Nanobody mutations at a helical site on a Thermoprotei DNA-binding protein

The site on this DNA-binding protein from Thermoprotei posed a mixed chemical problem: a nanobody had to cover hydrophobic side chains while accommodating charged neighbours that are costly to strip of water.

Target sequence: MIPVGAVVLSELARSRGSLLDRELYENVRKVMEAFGVELSRSEFNKILMTLELRGYIRVEGVKRDARIVHLVRIPHHRPHTRQHG

Starting nanobody: QVQLVESGGGSVQAGGSLRLSCAASGQLSNEYILGWFRQAPGKEREGVAALLPRIRSTYYADSVKGRFTVSLDNAKNTVYLQMNSLKPEDTALYYCAAVRYVSGSSGSSDLKNYWGQGTQVTVSA

Initially, the binder's CDR2 lay against target A6, L9 and I74, its CDR1 against target V31 and F35, and its CDR3 reached target E11, R14 and K30. All structures and binding effects described here were computed, not measured. Each design was built from and compared with the best design so far, and mutations were kept only where stated.

1. R54->L/S108->Y/N113->S raised predicted affinity greatly. Binder L54 rested on target A13 and R14 as the arginine had, plausibly preserving the packing without repulsion between positive charges. Binder Y108 had no stable contact, and S113 only grazed target A34. All three mutations were kept, their separate contributions unknown.

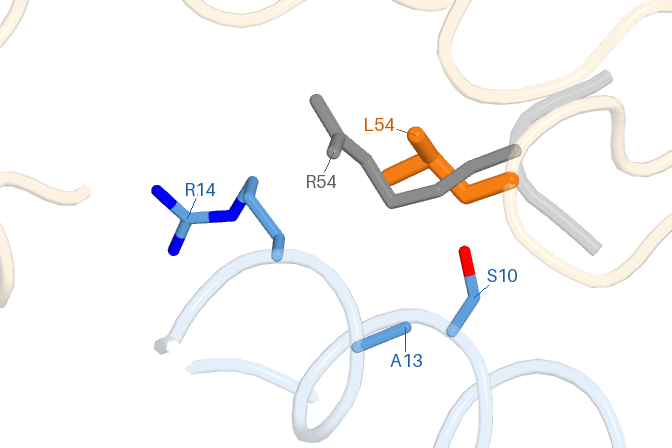
R54->L beside target S10, A13 and R14, with the old side chain gray, the new one orange and target residues blue. Only one of the repeated predictions is pictured each time, with dashes for its possible hydrogen bonds; the description keeps to bonds found in a majority of the models.

2. Y32->R/I55->K/Y101->H ranked far worse, and no reliable pose emerged. Binder I55 had nestled among target A6, L9, S10 and I74, a largely nonpolar patch probably unsuited to lysine. The tyrosine that hydrogen-bonded to target E11 was also removed, whereas binder Y32 had lacked a regular partner.

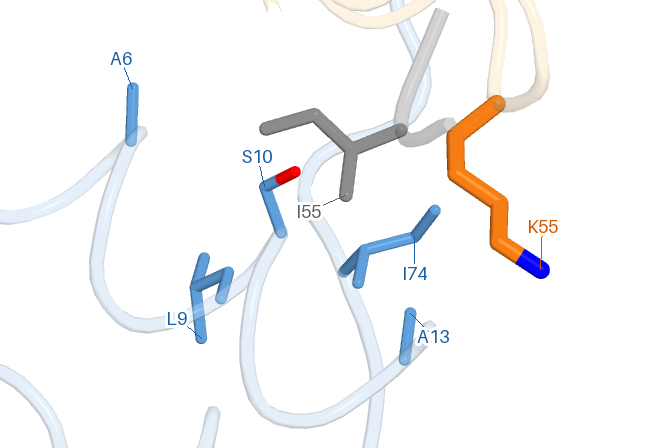
I55->K among target A6, L9, S10 and I74.

3. S57->Q/D110->E/L111->V was predicted to bind better. The binder's longer Q57 hydrogen-bonded to the backbone of target P75, and E110 formed a salt bridge with target K30. The smaller V111 retained target K30 but left V31, which binder V99 now touched. All three were carried forward.

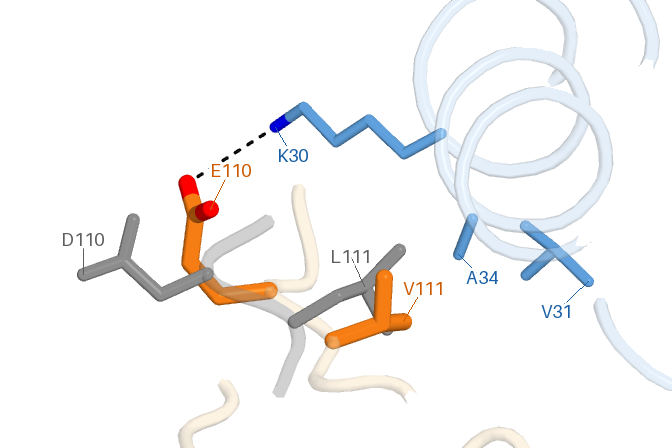
L111->V/D110->E near target K30, V31 and A34.

4. With I55->T/Y59->R/S109->Y, predicted affinity fell sharply, and the complex could not be modelled confidently. Binder S109 had hydrogen-bonded to target R14, N27 and K30, in a space perhaps too tight for tyrosine. The other mutations put polar groups where the binder had covered target P3, A6 and L9.

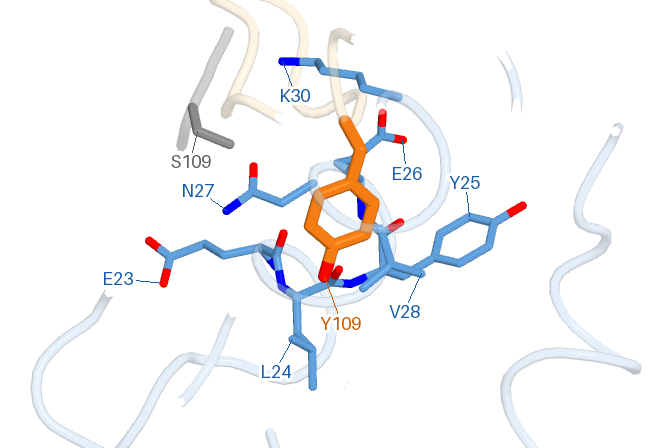
S109->Y laid onto the earlier design's pose, near target E26, N27 and K30.

5. I55->M/Q57->Y/E110->W gave much lower predicted affinity. Binder M55 lost target A6, while the new aromatic rings replaced the hydrogen bond to target P75 and the salt bridge to K30 with packing alone. Binder S109 also lost a hydrogen bond to target N27. Added bulk apparently did not compensate.

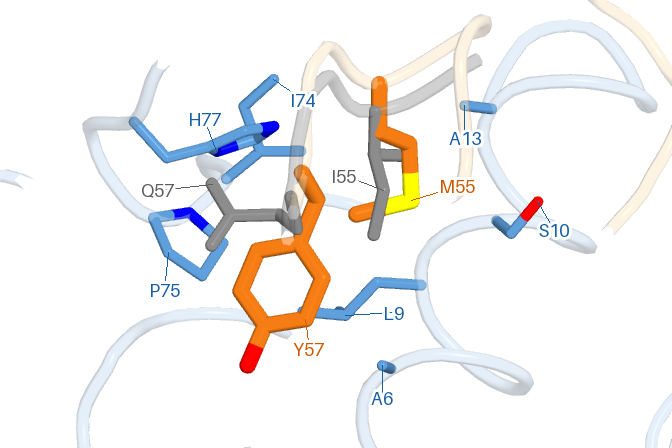
I55->M/Q57->Y beside target A6, L9, I74 and P75.

6. L52->I/Y101->F/G107->L ranked worse. Binder I52 still met target A6, but F101 lacked the hydroxyl that had bonded to target E11, and L107 traded a backbone hydrogen bond to target N27 for contact with E23. The salt bridge to target K30 also disappeared, suggesting a wider disturbance of CDR3.

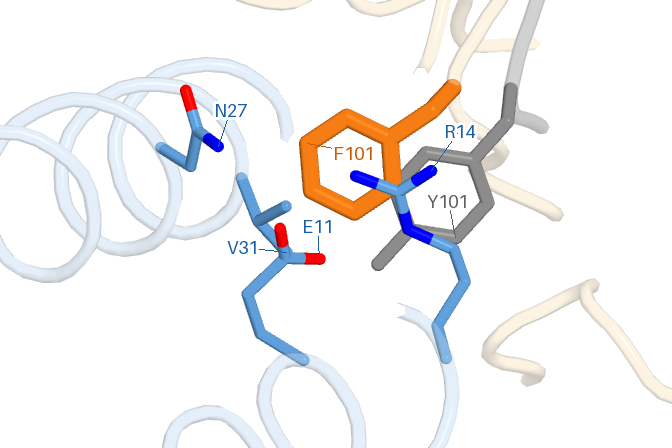
Y101->F near target E11, R14, N27 and V31.

7. L52->Y/Y59->Q/G107->P was predicted to bind far worse. Binder Y52 gained a hydrogen bond to the backbone of target P3, but Q59 lost target A6. Binder P107 kept its backbone bond to target N27 yet may have strained the loop, since S109 lost a hydrogen bond and E110 its salt bridge.

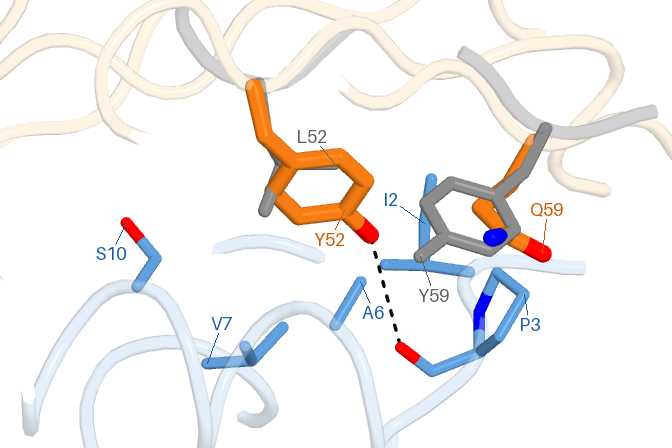
L52->Y/Y59->Q beside target P3, A6 and V7.

8. After G35->P/L52->E/Y108->S, predicted affinity was far lower, with no dependable pose. Likely costs included a carboxylate facing nonpolar target A6 and a proline distorting a binder strand. The ring of binder Y108, which by then lay on target E23 and E26, was also gone.

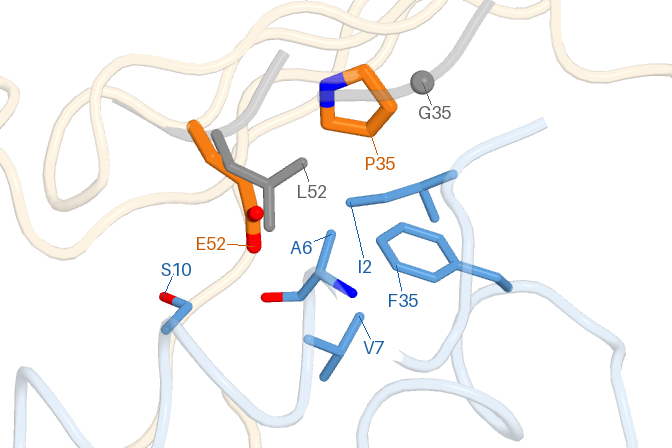
L52->E/G35->P near target I2, A6, V7 and F35.

9. Q57->S/E110->D/S113->A left predicted affinity about unchanged. Hydrogen bonds to the target backbone at P75 and A34 were lost, while binder D110 still paired with target K30. Reversing two mutations from design 3 at little cost hinted that V111 had mattered there, although the change at 113 clouded the comparison.

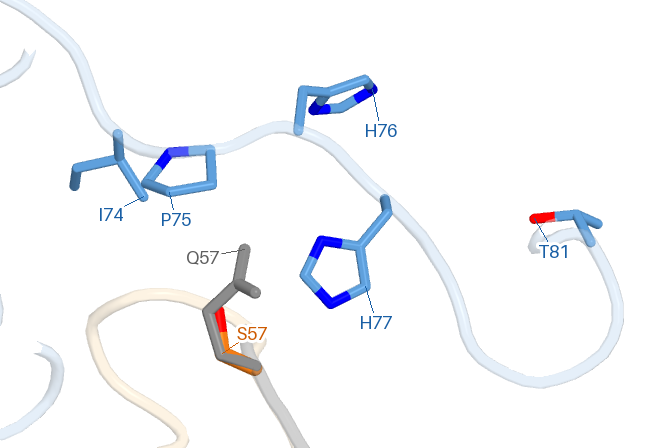
Q57->S beside target I74, P75 and H76.

10. G35->S/L54->Q/G107->D lowered predicted affinity. Binder D107 brought a negative charge close to target E23, a probable repulsion, and Q54 shifted from target A13 to S10. Closer contact of binder S35 with target I2 and F35 seemingly did not offset these changes.

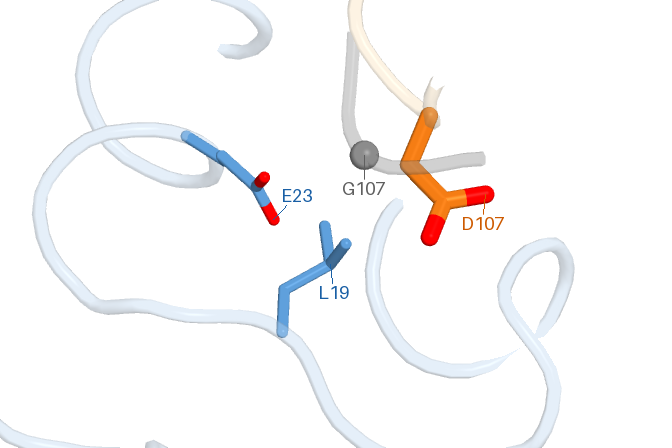
G107->D near target L19 and E23.

11. With Y101->P alone, predicted affinity rose sharply. Proline stayed against target E11 and R14 but gave up the hydrogen bond to E11 and the contact with V31, while binder S103 gained a hydrogen bond to target R14. The rigid ring may have set CDR3 in a favorable shape. This mutation was kept.

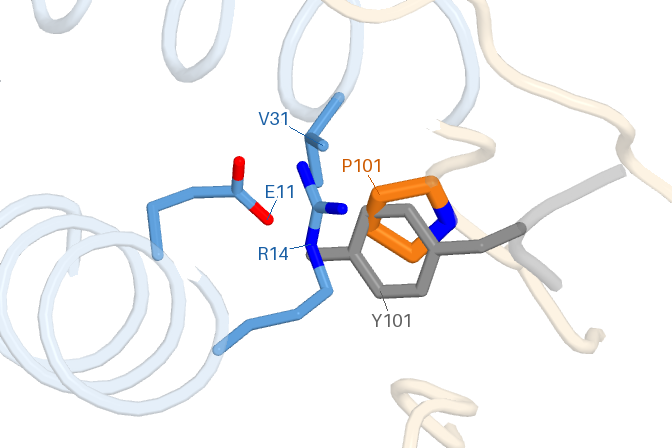
Y101->P beside target E11, R14 and V31.

12. I33->V/Y59->F/S109->Q was predicted to bind worse. The binder's shorter V33 lost target V31, whereas F59 preserved the tyrosine's contacts. Binder Q109 lacked serine's side-chain hydrogen bond to target N27, and S103 lost its bond to target R14, possibly through crowding by the glutamine.

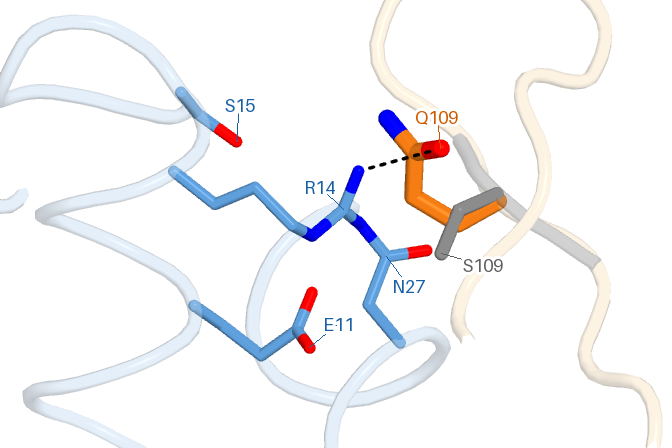
S109->Q near target E11, R14 and N27.

13. I33->V/I55->P/S109->K ranked far worse and yielded no trustworthy pose. Proline probably could not fill the space beside target L9 and I74 as isoleucine had, and lysine would bring positive charge toward target R14.

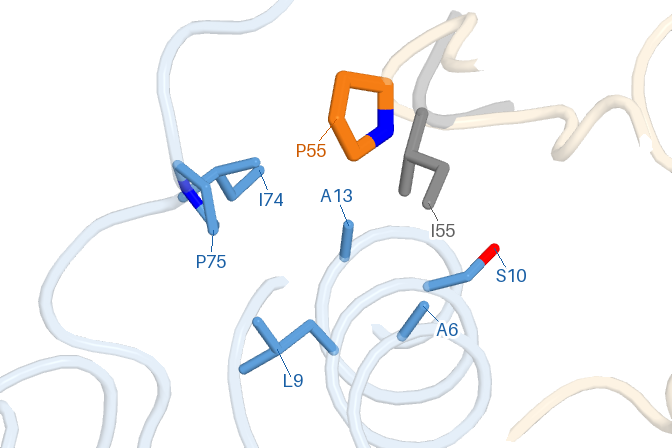
I55->P among target A6, L9, S10 and I74.

14. Q57->K/Y59->S/A97->P ranked about the same. Binder K57 lost the hydrogen bond to target P75, S59 held target P3 but not A6, and P97 stayed on target F35. Neither the glutamine nor the aromatic ring therefore seemed essential.

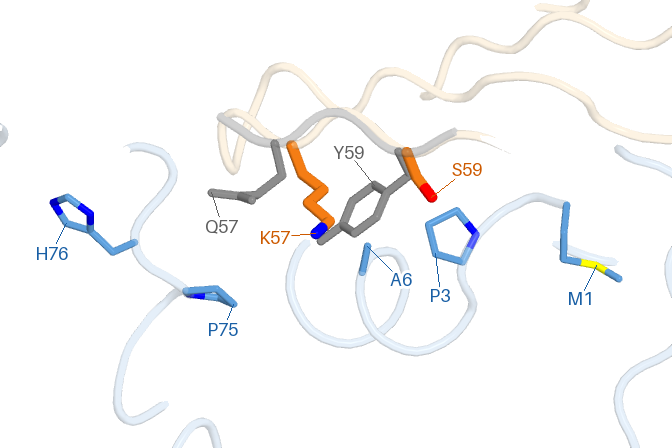
Y59->S/Q57->K near target P3, A6 and P75.

15. For L54->I/Q57->W/S109->T, predicted affinity fell steeply. Binder I54 kept leucine's partners, but W57 left target P75 for A6, which binder Y59 vacated. Binder T109 still bonded to target N27 but no longer to R14, perhaps because its methyl group redirected the hydroxyl.

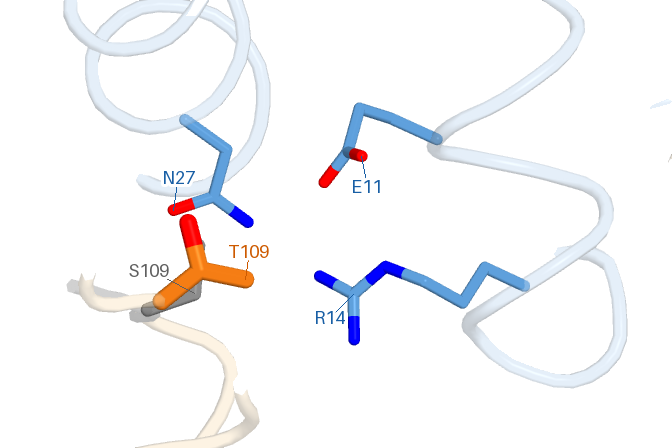
S109->T beside target E11, R14 and N27.

16. L52->A on its own gave lower predicted affinity. Leucine had rested on target A6, whereas alanine made no lasting contact, and binder I33 moved from target V31 to V7. The position appeared to need a nonpolar side chain long enough to reach the helix.

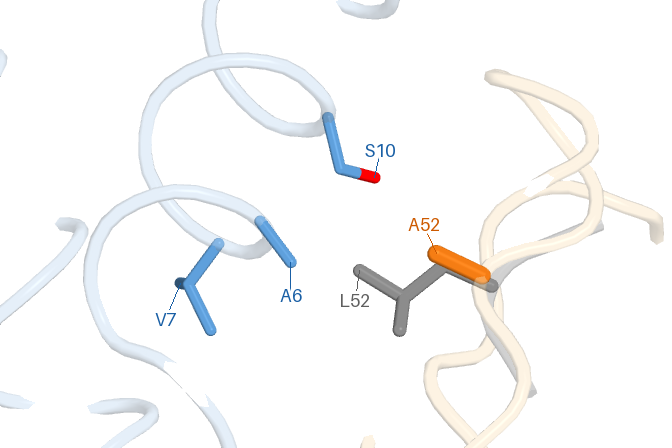
L52->A near target A6, V7 and S10.

17. Q57->L/G107->H/V111->L ranked worse. Binder L57 could not hydrogen-bond to target P75, and H107 lost glycine's backbone bonds to target E23 and N27. The pose also shifted. Binder L111 touched target K30 and V31 just as valine had, so its contacts did not explain the decline.

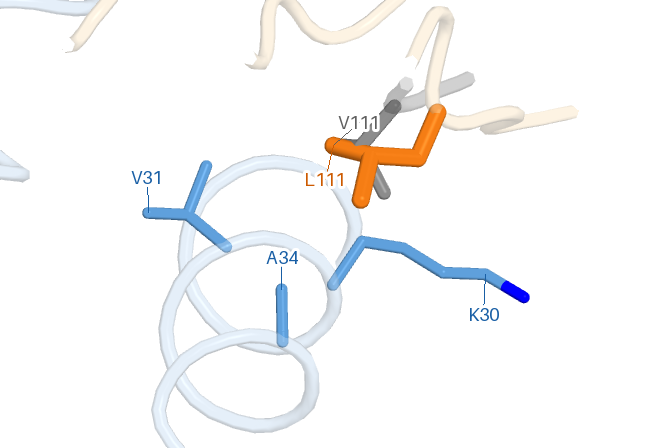
V111->L beside target K30, V31 and A34.

18. I55->T/Y108->L/S109->P was predicted to bind much worse. Binder T55 lost target A6, and L108 fell away from target E23 and E26. Binder P109, having neither a hydroxyl nor a backbone NH, made none of serine's hydrogen bonds, which probably loosened CDR3.

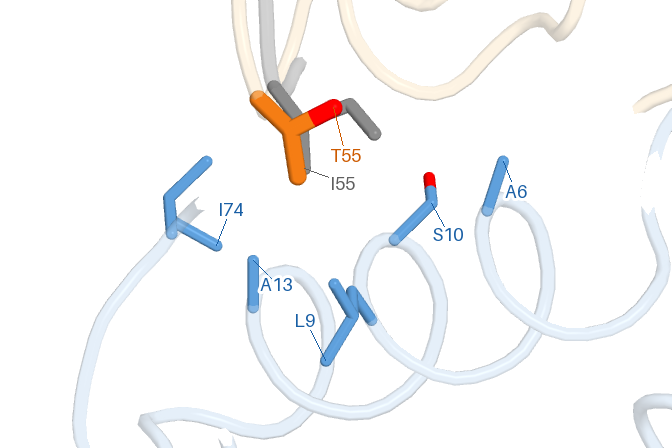
I55->T among target A6, L9, S10 and I74.

Design 11 was the best overall, with a confidently modelled interface and far higher predicted affinity than the start. It carried R54->L/S57->Q/Y101->P/S108->Y/D110->E/L111->V/N113->S.

Final sequence: QVQLVESGGGSVQAGGSLRLSCAASGQLSNEYILGWFRQAPGKEREGVAALLPLIRQTYYADSVKGRFTVSLDNAKNTVYLQMNSLKPEDTALYYCAAVRPVSGSSGYSEVKSYWGQGTQVTVSA

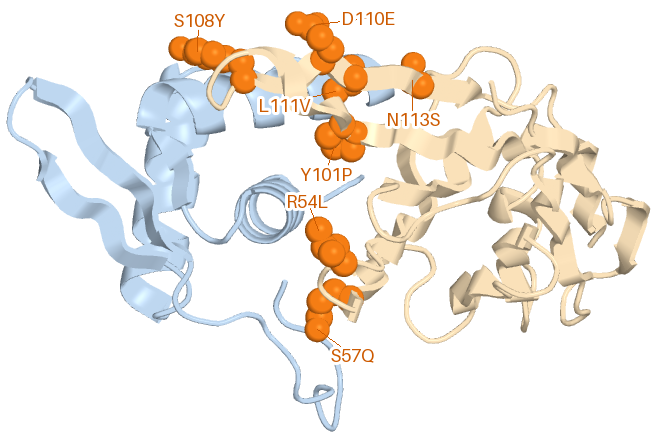
The final complex, with the target pale blue, the binder pale orange and side chains that differ from the start as orange spheres.

The predictions favored an aliphatic CDR2 face, with binder L52 on target A6, L54 on target A13 and R14, and I55 against target A6, L9 and I74. Nearby, binder I33 and V99 covered target V31 and F35. In CDR3 they favored P101, the only gain isolated to one mutation, along with small G107 and S109 hydrogen-bonding around target N27. Binder Y108 supplied a ring over target E23 and E26, while V111 and an acid at 110 met target K30. Binder positions 57, 59 and 113 tolerated some change.

The predictions disfavored shortening binder L52 to alanine. Less certainly, because the mutations came in groups, they also disfavored polar or charged residues at binder positions 52, 54 and 55, an acid near target E23, and every tested replacement of binder I55, G107, Y108 or S109.